# Designing a minibinder against a bacterial DNA (cytosine-5-)-methyltransferase

A cysteine at the very end of the chain marks one edge of this site on a bacterial DNA (cytosine-5-)-methyltransferase. The rest of the site includes a phenylalanine-bearing hydrophobic patch, a glycine-rich loop and several arginines.

Target sequence: MLVLSLFPGIGLLDRGFEDAGFCVVRGPDLIFGGDIRRFRVPAGRFEGIIGGPPCQDFSKARRSAQTGEGGEMLREFVRVVDEAKPQWWLAENVPGVPDIRIEGYSWQRLDLNAAEFGHDQRRLRHVQFGSLDGAPLRIDRRKTPASNATVLANDDRPLAEMAVLQGLPPDFDIPAFTRGALARAIGNGVPYGMAYALAQAVRNRAPGVTLCACSCGRPVTGRRVYYSGACRKRVFDRRRRFVEHPLLDMFRPC

Starting binder: MKKKKLYFFAEGELIEVNIKQGSYQVGDDVPRIFVKLKEDKEELKKVLKKKGLENKNIKIKVID

Predicted starting complex, target first:
Amino acid sequence: MLVLSLFPGIGLLDRGFEDAGFCVVRGPDLIFGGDIRRFRVPAGRFEGIIGGPPCQDFSKARRSAQTGEGGEMLREFVRVVDEAKPQWWLAENVPGVPDIRIEGYSWQRLDLNAAEFGHDQRRLRHVQFGSLDGAPLRIDRRKTPASNATVLANDDRPLAEMAVLQGLPPDFDIPAFTRGALARAIGNGVPYGMAYALAQAVRNRAPGVTLCACSCGRPVTGRRVYYSGACRKRVFDRRRRFVEHPLLDMFRPC
Amino acid sequence: MKKKKLYFFAEGELIEVNIKQGSYQVGDDVPRIFVKLKEDKEELKKVLKKKGLENKNIKIKVID
Repeated sequence: MLVLSLFPGIGLLDRGFEDAGFCVVRGPDLIFGGDIRRFRVPAGRFEGIIGGPPCQDFSKARRSAQTGEGGEMLREFVRVVDEAKPQWWLAENVPGVPDIRIEGYSWQRLDLNAAEFGHDQRRLRHVQFGSLDGAPLRIDRRKTPASNATVLANDDRPLAEMAVLQGLPPDFDIPAFTRGALARAIGNGVPYGMAYALAQAVRNRAPGVTLCACSCGRPVTGRRVYYSGACRKRVFDRRRRFVEHPLLDMFRPC
Repeated sequence: MKKKKLYFFAEGELIEVNIKQGSYQVGDDVPRIFVKLKEDKEELKKVLKKKGLENKNIKIKVID
């Protein structure tokens, strides 16, 4: 079943879902010239919708009710959910974002830190989840100390350091991007470890049933992630192809 | 290399095509579809023709 990604950026959230076995179809993002306001989607084609709508205004209490620009992108997210009628949706934002309440869907909020998911970065994020069946996310997280401050869109650290803190290879590059644009895209991304943990939480919502992370559809038992060594190798090989050709690897066929 | 499903949007419709290697971007006015193999480009053209989209401004580029 398909997952639609809105505001994908460089695809860090999408990669976490792909590696957890979802087929992610990337929707519009202005960094590639796609405008969600012009985007339309057929109903019934997507199991889920994921995205991180931009929400700059929510960091300042005085401006959160005045500008509406961050609110516009949340409204577009809601519109696409209403059009597509997925079984569930997941939104990632900074902590100040308003509640996303969509008729017919349950609502759950999680305040997550990248440090809880294997990143050496103190990065608090607000995740909201809704589903038609009402089954919530149950996410396993471990609090660990983190040495590094949140990677920002206007960060002064070396690109290789920013990339590693977000779960990308240190030589990650998009040749068409300026250094500034690449830094912003990296800084705006969902850290890979958090993205993968969210995707697994979505995949494993039903109690007592865990499926192999390779997407073969076979169940796993105990603490296993993969049904077999071959399943693990397939996922490992997928992950290593990320940098072969950025345009091709960012928008992979299923 | 086995064929896999590529999904892209054209004229508000979600199009499915079986190709070996490729991707797409949602651009300003037109979808841009990138494939590595010429045979995948030909398969895309066939699917677009069946959908009545062969005369739409859809750009397919073979990337080395």

Every structure here is modelled, and every effect on binding is a judgment drawn from that computation, not a measurement.

At the start, the binder's first strand runs from target Cys254 to the patch around target Val25, Phe39 and Phe46, which the second strand also reaches. The third strand and the loop after it follow the target from Val25 to Arg38. Each trial alters the best design so far, called the incumbent, and is compared with it.

## 1. Y7D and Y24F

What happens when two binder tyrosines change through Y7D and Y24F?

The pair is predicted to destabilize the complex, so the starting design stays. In the first strand, Tyr7 rests against target Leu2, Cys23, Val25 and Cys254. In the third, Tyr24 touches target Val25 and hydrogen-bonds to the backbone of target Arg26. The variant cannot be placed reliably. Charge in a nonpolar setting and a missing hydroxyl are both plausible causes.

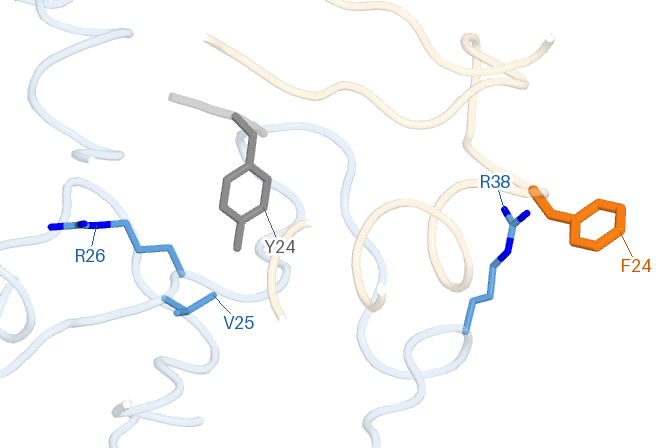
Y24F, laid onto the earlier design's pose, with the old side chain gray, the new one orange, and target Val25, Arg26 and Arg38 blue. Here and below, any dashes link polar atoms that lie close in one sampled model; some don't hold up in repeat predictions, and the text doesn't count them.

## 2. F9I

How does F9I, an aromatic-to-aliphatic swap in the binder's first strand, fare?

It is predicted to stabilize the complex greatly and gives a new incumbent. Phe9 contacts target Leu4, Val25, Phe39, Val41 and Phe46, whereas Ile9 keeps only Phe39 and Phe46. Elsewhere, binder Ile19 reaches target Pro253, and binder Tyr24 leaves target Val25. The smaller side chain may let the whole binder settle more comfortably, even though it touches less of the target itself.

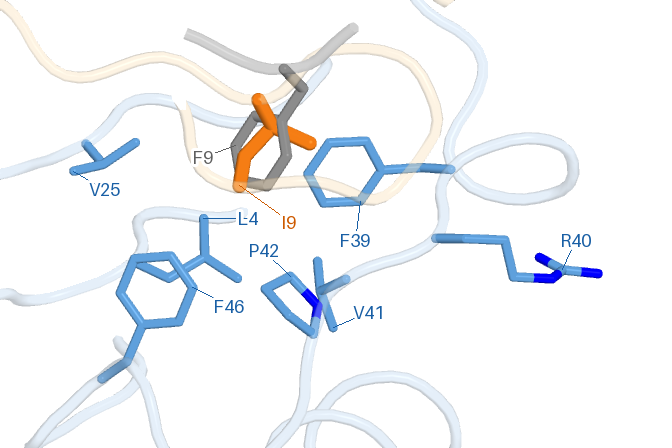
F9I beside target Leu4, Val25, Phe39, Val41 and Phe46.

## 3. K5E and L14F

What follows from combining K5E with L14F?

Strong destabilization is predicted, and neither swap is kept. In the incumbent, Lys5 forms a backbone hydrogen bond with target Cys254, while Leu14, in the second strand, fits against target Val25, Arg45 and Phe46. No dependable arrangement emerges for the variant. The ring may crowd the patch, but the charge reversal could also contribute.

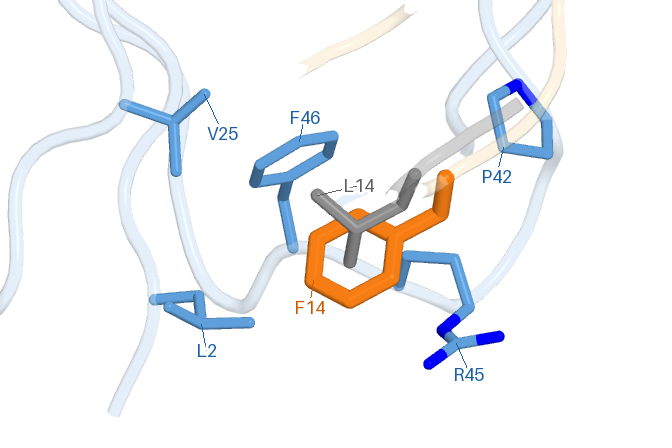
L14F with target Val25, Arg45 and Phe46.

## 4. I9Y

How does the patch respond to a tyrosine, introduced by I9Y?

The complex is predicted to be much less stable, so Ile9 stays. The isoleucine lies against target Phe39 and Phe46, while the tyrosine variant has no convincing placement. Tyrosine restores the bulk of phenylalanine and adds a hydroxyl that is costly to bury, and probably neither suits this spot.

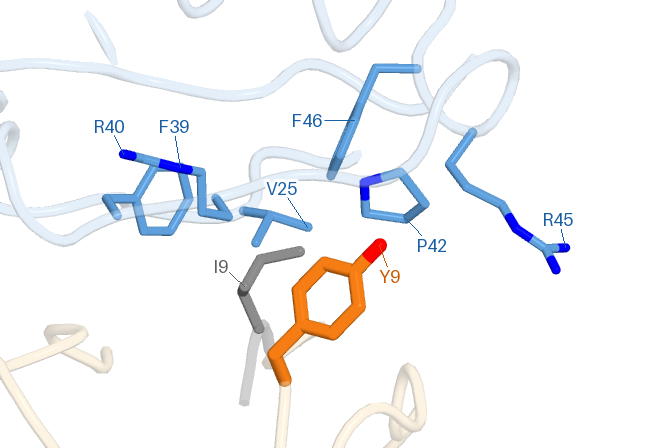
I9Y near target Val25, Phe39 and Phe46.

## 5. L6D

What does L6D do in the binder's first strand?

This swap is predicted to destabilize the complex severely and is dropped. Leu6 sits against target Pro253, and with aspartate the binder's position becomes uncertain. A short, charged side chain is likely a poor partner for the nonpolar proline ring, and aspartate also tends to weaken strands.

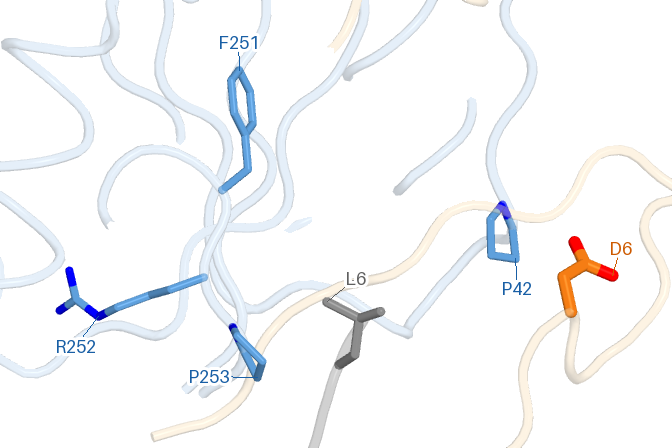
L6D, laid onto the earlier design's pose, with target Phe251, Arg252 and Pro253.

## 6. I9A and Y24F

Where do I9A and Y24F together leave the design?

They leave it far behind the incumbent in predicted stability. Binder Ile9 meets target Phe39 and Phe46, and binder Tyr24 bonds to the backbone of target Arg26, but the variant's contacts cannot be read with confidence. Alanine may be too small to reach the rings, although Y24F prevents a separate verdict.

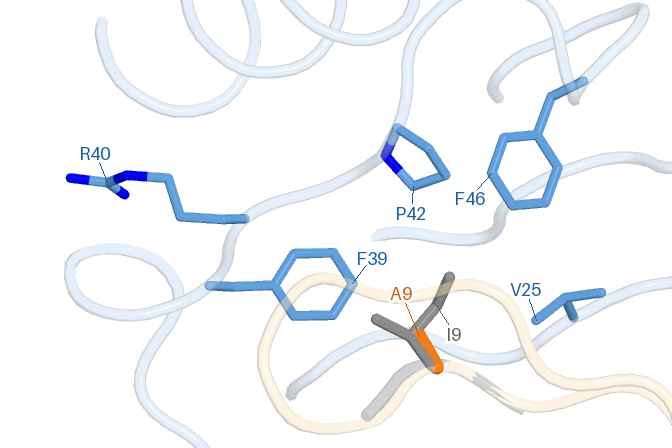
I9A, laid onto the earlier design's pose, with target Val25, Phe39 and Phe46.

## 7. K5E and D29Y

What is the effect of pairing K5E with the loop swap D29Y?

Together they are predicted to destabilize the complex, and the incumbent stands. Binder Glu5 lacks the backbone bond that Lys5 makes with target Cys254 and only grazes the target's tail. Binder Tyr29 still lies against target Arg38, but a hydrogen bond replaces the salt bridge of Asp29. Either loss could explain the result.

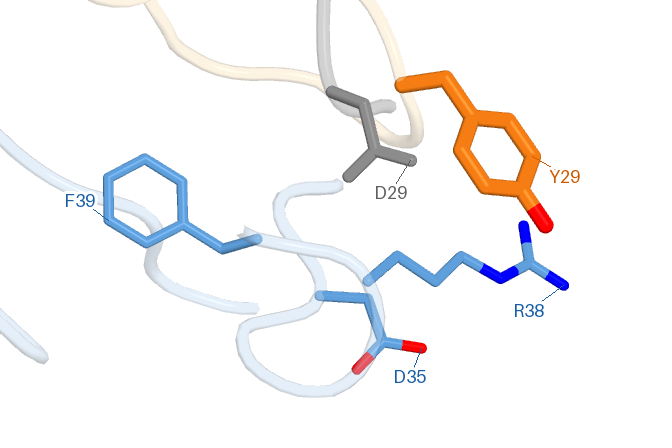
D29Y beside target Asp35, Arg38 and Phe39.

## 8. I19D and Q25I

How do I19D in the second strand and Q25I in the third work together?

A large loss of stability is predicted, and both are discarded. Binder Ile19 leans on target Pro253, while binder Gln25 only brushes target Phe32. The variant yields no trustworthy pose. As in trial 5, aspartate replaces a hydrophobic partner of the proline, which makes I19D a reasonable but unproven suspect.

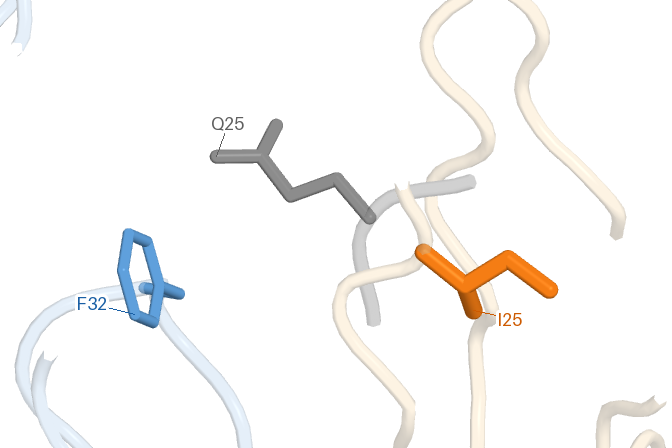
Q25I next to target Phe32.

## 9. L14Y

What does L14Y do on its own?

It is predicted to destabilize the complex sharply, so Leu14 remains. The leucine nestles among target Val25, Arg45 and Phe46, whereas the tyrosine variant cannot be positioned with confidence. This suggests limited room for a rigid ring, consistent with the pair containing L14F.

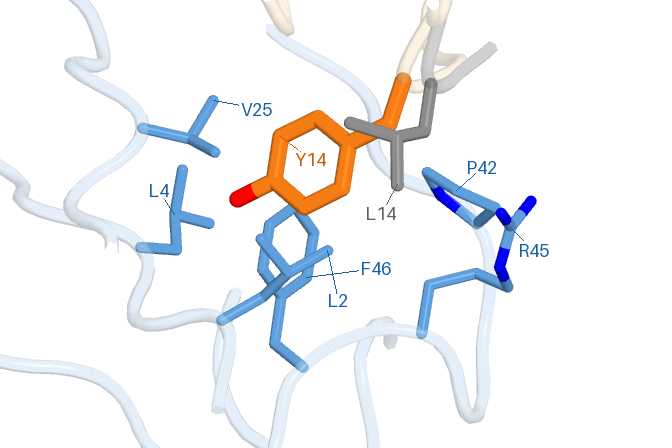
L14Y, laid onto the earlier design's pose, with target Val25, Arg45 and Phe46.

## 10. G27T and L37S

What comes of G27T in the third strand with L37S in a loop?

The pair is predicted to stabilize the complex, and both swaps join the incumbent. Binder Gly27 skims target Phe32, Gly33 and Gly34, and Thr27 extends that light touch to target Asp35. Binder position 37 makes no lasting target contact before or after. The contacts do not explain the gain. Threonine's preference for strands might help, but neither swap is tested alone.

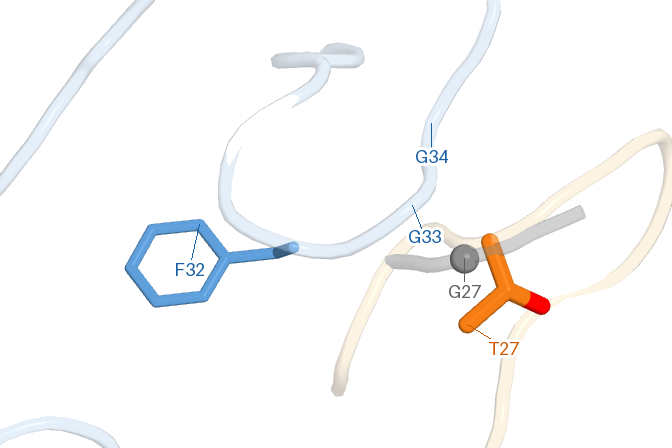
G27T alongside target Phe32, Gly33 and Gly34.

## 11. V26Y

How does a larger side chain in the third strand, V26Y, affect the complex?

Predicted stability rises, and the swap is carried forward. Like Val26, binder Tyr26 covers target Gly27 and Pro28, but it also reaches target Phe39 and recovers the starting design's backbone bond with target Gly34. Binder Ile9 now touches target Val41, and binder Asp28 forms backbone bonds with target Gly33 and Asp35. The ring seems to bridge loop and patch, perhaps steadying the neighboring backbone.

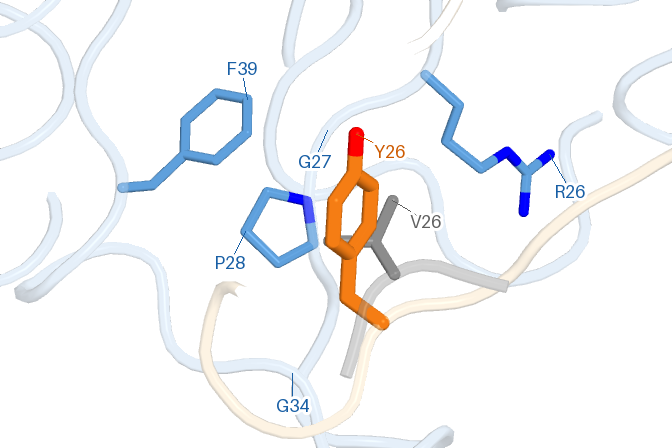
V26Y with target Gly27, Pro28, Gly34 and Phe39.

## 12. G22A

What does adding a methyl group through G22A do?

Predicted stability is about the same, and the incumbent keeps Gly22. Either residue in this third-strand position only grazes target Phe251, Arg252 and Pro253. A faint contact with target Leu248 disappears, while binder Tyr26 gains a hydrogen bond to the backbone of target Arg26. The methyl apparently finds little to grip.

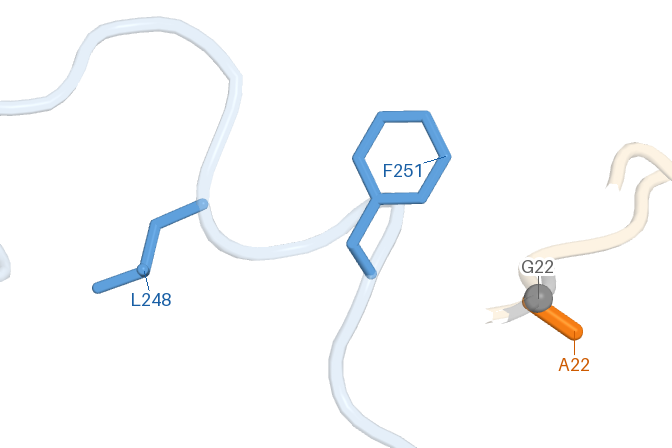
G22A near target Leu248 and Phe251.

## 13. K5R

How does K5R, which keeps the positive charge, compare?

It is predicted to leave stability essentially unchanged, so Lys5 stays. Both residues make the backbone hydrogen bond with target Cys254. Since that bond uses no side-chain atoms, a similar side chain can plausibly substitute.

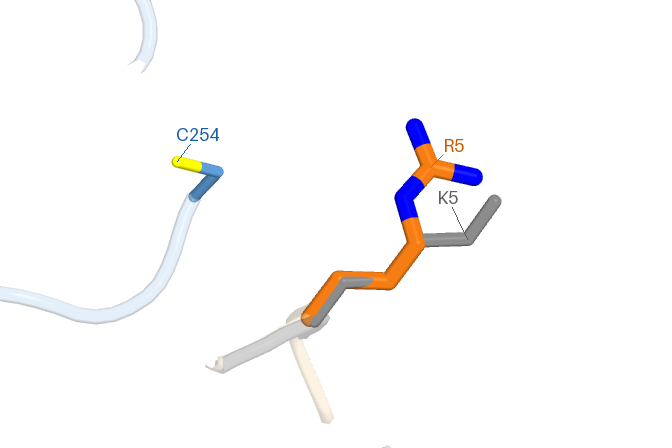
K5R beside target Cys254.

## 14. D29L

What happens when D29L removes a charge from the binder's loop?

The swap is predicted to destabilize the complex and is set aside. Asp29 and Leu29 both lie against target Arg38 and Phe39, and this incumbent shows no salt bridge there. The losses appear elsewhere: binder Leu6 leaves target Pro253, and binder Arg32 loses its hydrogen bond to the backbone of target Phe32. A negative charge near the target's arginine may still help orient the binder.

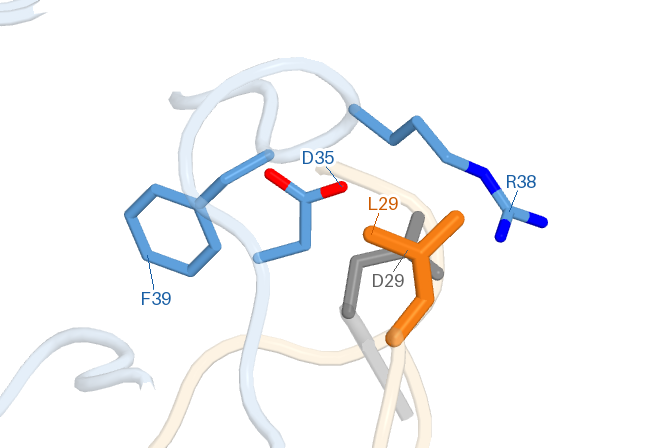
D29L with target Asp35, Arg38 and Phe39.

## 15. I9F and R32E

What results from I9F together with R32E in the fourth strand?

The prediction is a far less stable complex, and the incumbent holds. Binder Phe9 adds contacts with target Leu4, Val25 and Pro42, but binder Glu32 lacks the bond that Arg32 makes to target Phe32. Binder Leu14 also leaves target Val25, and binder Tyr26 parts from target Gly34 and Phe39. New hydrogen bonds to the target backbone at Arg26 and Asp35 evidently do not compensate. A ring that displaces its neighbors would agree with trial 2, though R32E may share the blame.

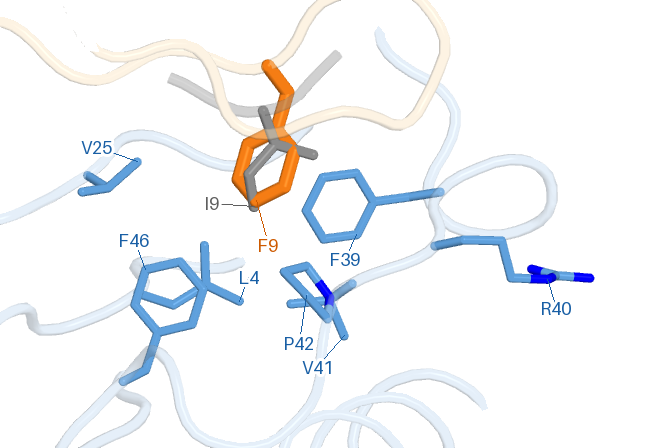
I9F among target Leu4, Val25, Phe39, Val41, Pro42 and Phe46.

## 16. D28E

What does lengthening an acidic loop residue through D28E do?

The complex is predicted to be about as stable as before, and Asp28 is retained. Binder Glu28 preserves the backbone bonds with target Gly33 and Asp35. It escapes the nearby negative charge of that aspartate but gives up contact with target Arg38, while binder Ile9 leaves target Val41. These changes may cancel.

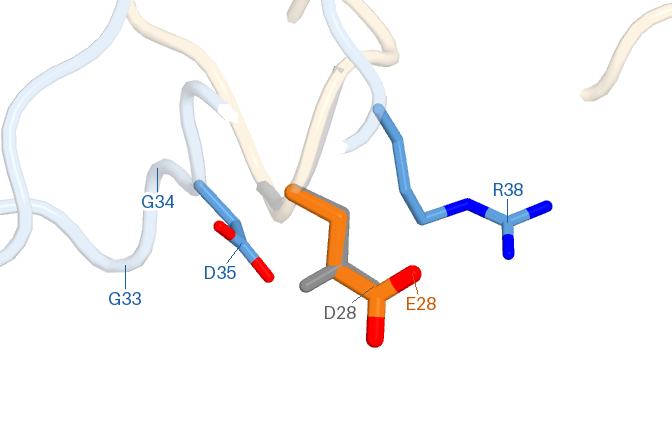
D28E beside target Gly33, Gly34, Asp35 and Arg38.

## 17. L14I and Y24F

How does the combination of L14I and Y24F turn out?

It is predicted to destabilize the complex greatly, so neither swap survives. Binder Ile14 keeps target Arg45 and Phe46 but trades target Val25 for Leu2 and Pro42. Binder Phe24 loses the hydrogen bond to target Arg26 and scarcely meets it. Bonds from binder Asp28 to target Asp35 and from binder Arg32 to target Phe32 also vanish. Altered branching, the missing hydroxyl or both may shift the binder.

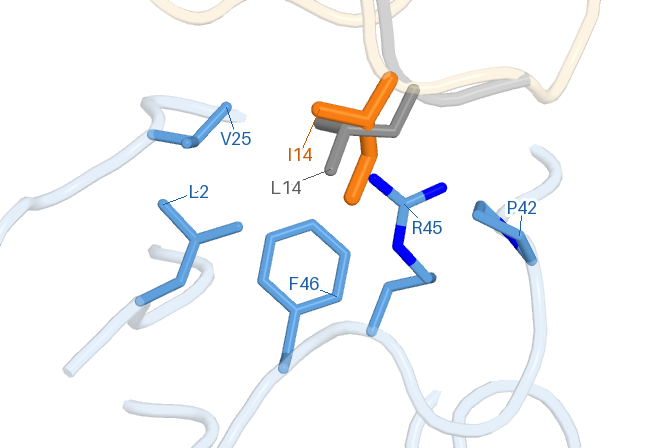
L14I with target Leu2, Val25, Pro42, Arg45 and Phe46.

## 18. L6E and F8Y

What do L6E and F8Y do to the first strand's fit?

They are predicted to destabilize the complex, leaving the incumbent in place. Binder Glu6 loses the leucine's contact with target Pro253, and binder Tyr8 loses a faint one with target Val25. Binder Lys4, Lys5 and Tyr7 all release target Cys254. An acid at position 6 may dislodge the target's tail, in keeping with L6D, but F8Y cannot be excluded.

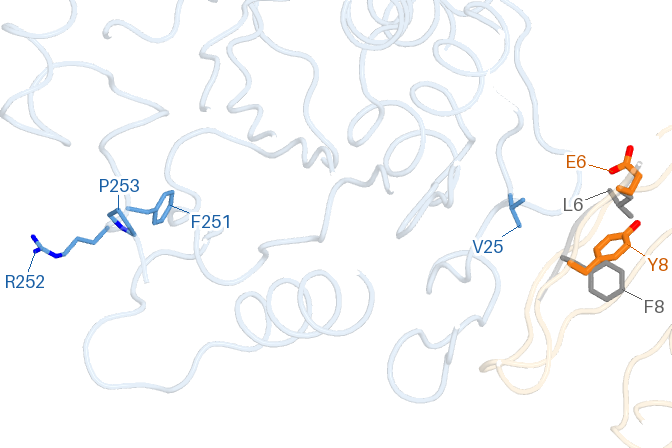
L6E and F8Y with target Val25, Phe251, Arg252 and Pro253.

## The best design and what the target wants

The best design comes from trial 11 and carries F9I, V26Y, G27T and L37S. Its interface is modelled with confidence, and its complex is predicted to be far more stable than the starting one.

Final binder: MKKKKLYFIAEGELIEVNIKQGSYQYTDDVPRIFVKSKEDKEELKKVLKKKGLENKNIKIKVID

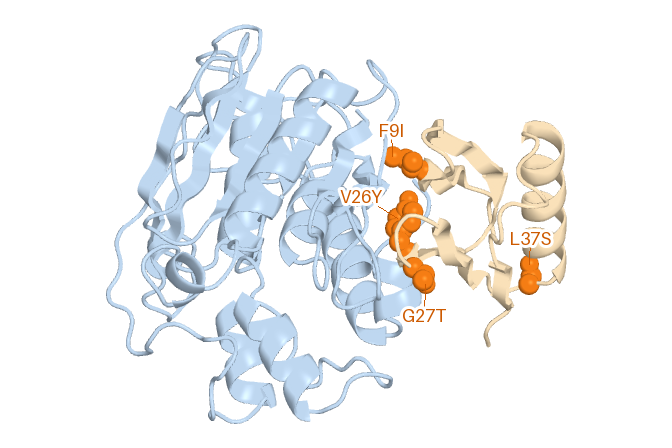
The whole final complex, with the target pale blue, the binder pale orange and the side chains that differ from the start as orange spheres.

At the patch around target Phe39 and Phe46, the predictions favor medium-sized aliphatic side chains: isoleucine at binder position 9 and leucine at 14. Aromatic rings fare poorly at both, whereas tyrosine is favored at binder position 26, where it spans target Pro28 and Phe39.

Along the target's tail, the favored design holds Pro253 and Cys254 with binder Leu6, Tyr7 and a backbone bond from position 5, where lysine and arginine serve alike. Near target Arg38, either acid suits binder position 28, and aspartate is preferred to leucine at 29. Binder Tyr24 and Arg32 hydrogen-bond to the target backbone and appear worth keeping, although that evidence comes only from paired swaps.

The predictions argue against replacing the tail's hydrophobic partners with acids, most clearly at binder position 6 and more tentatively at 7 and 19. They also caution against adding bulk at position 9 merely because it touches more of the target.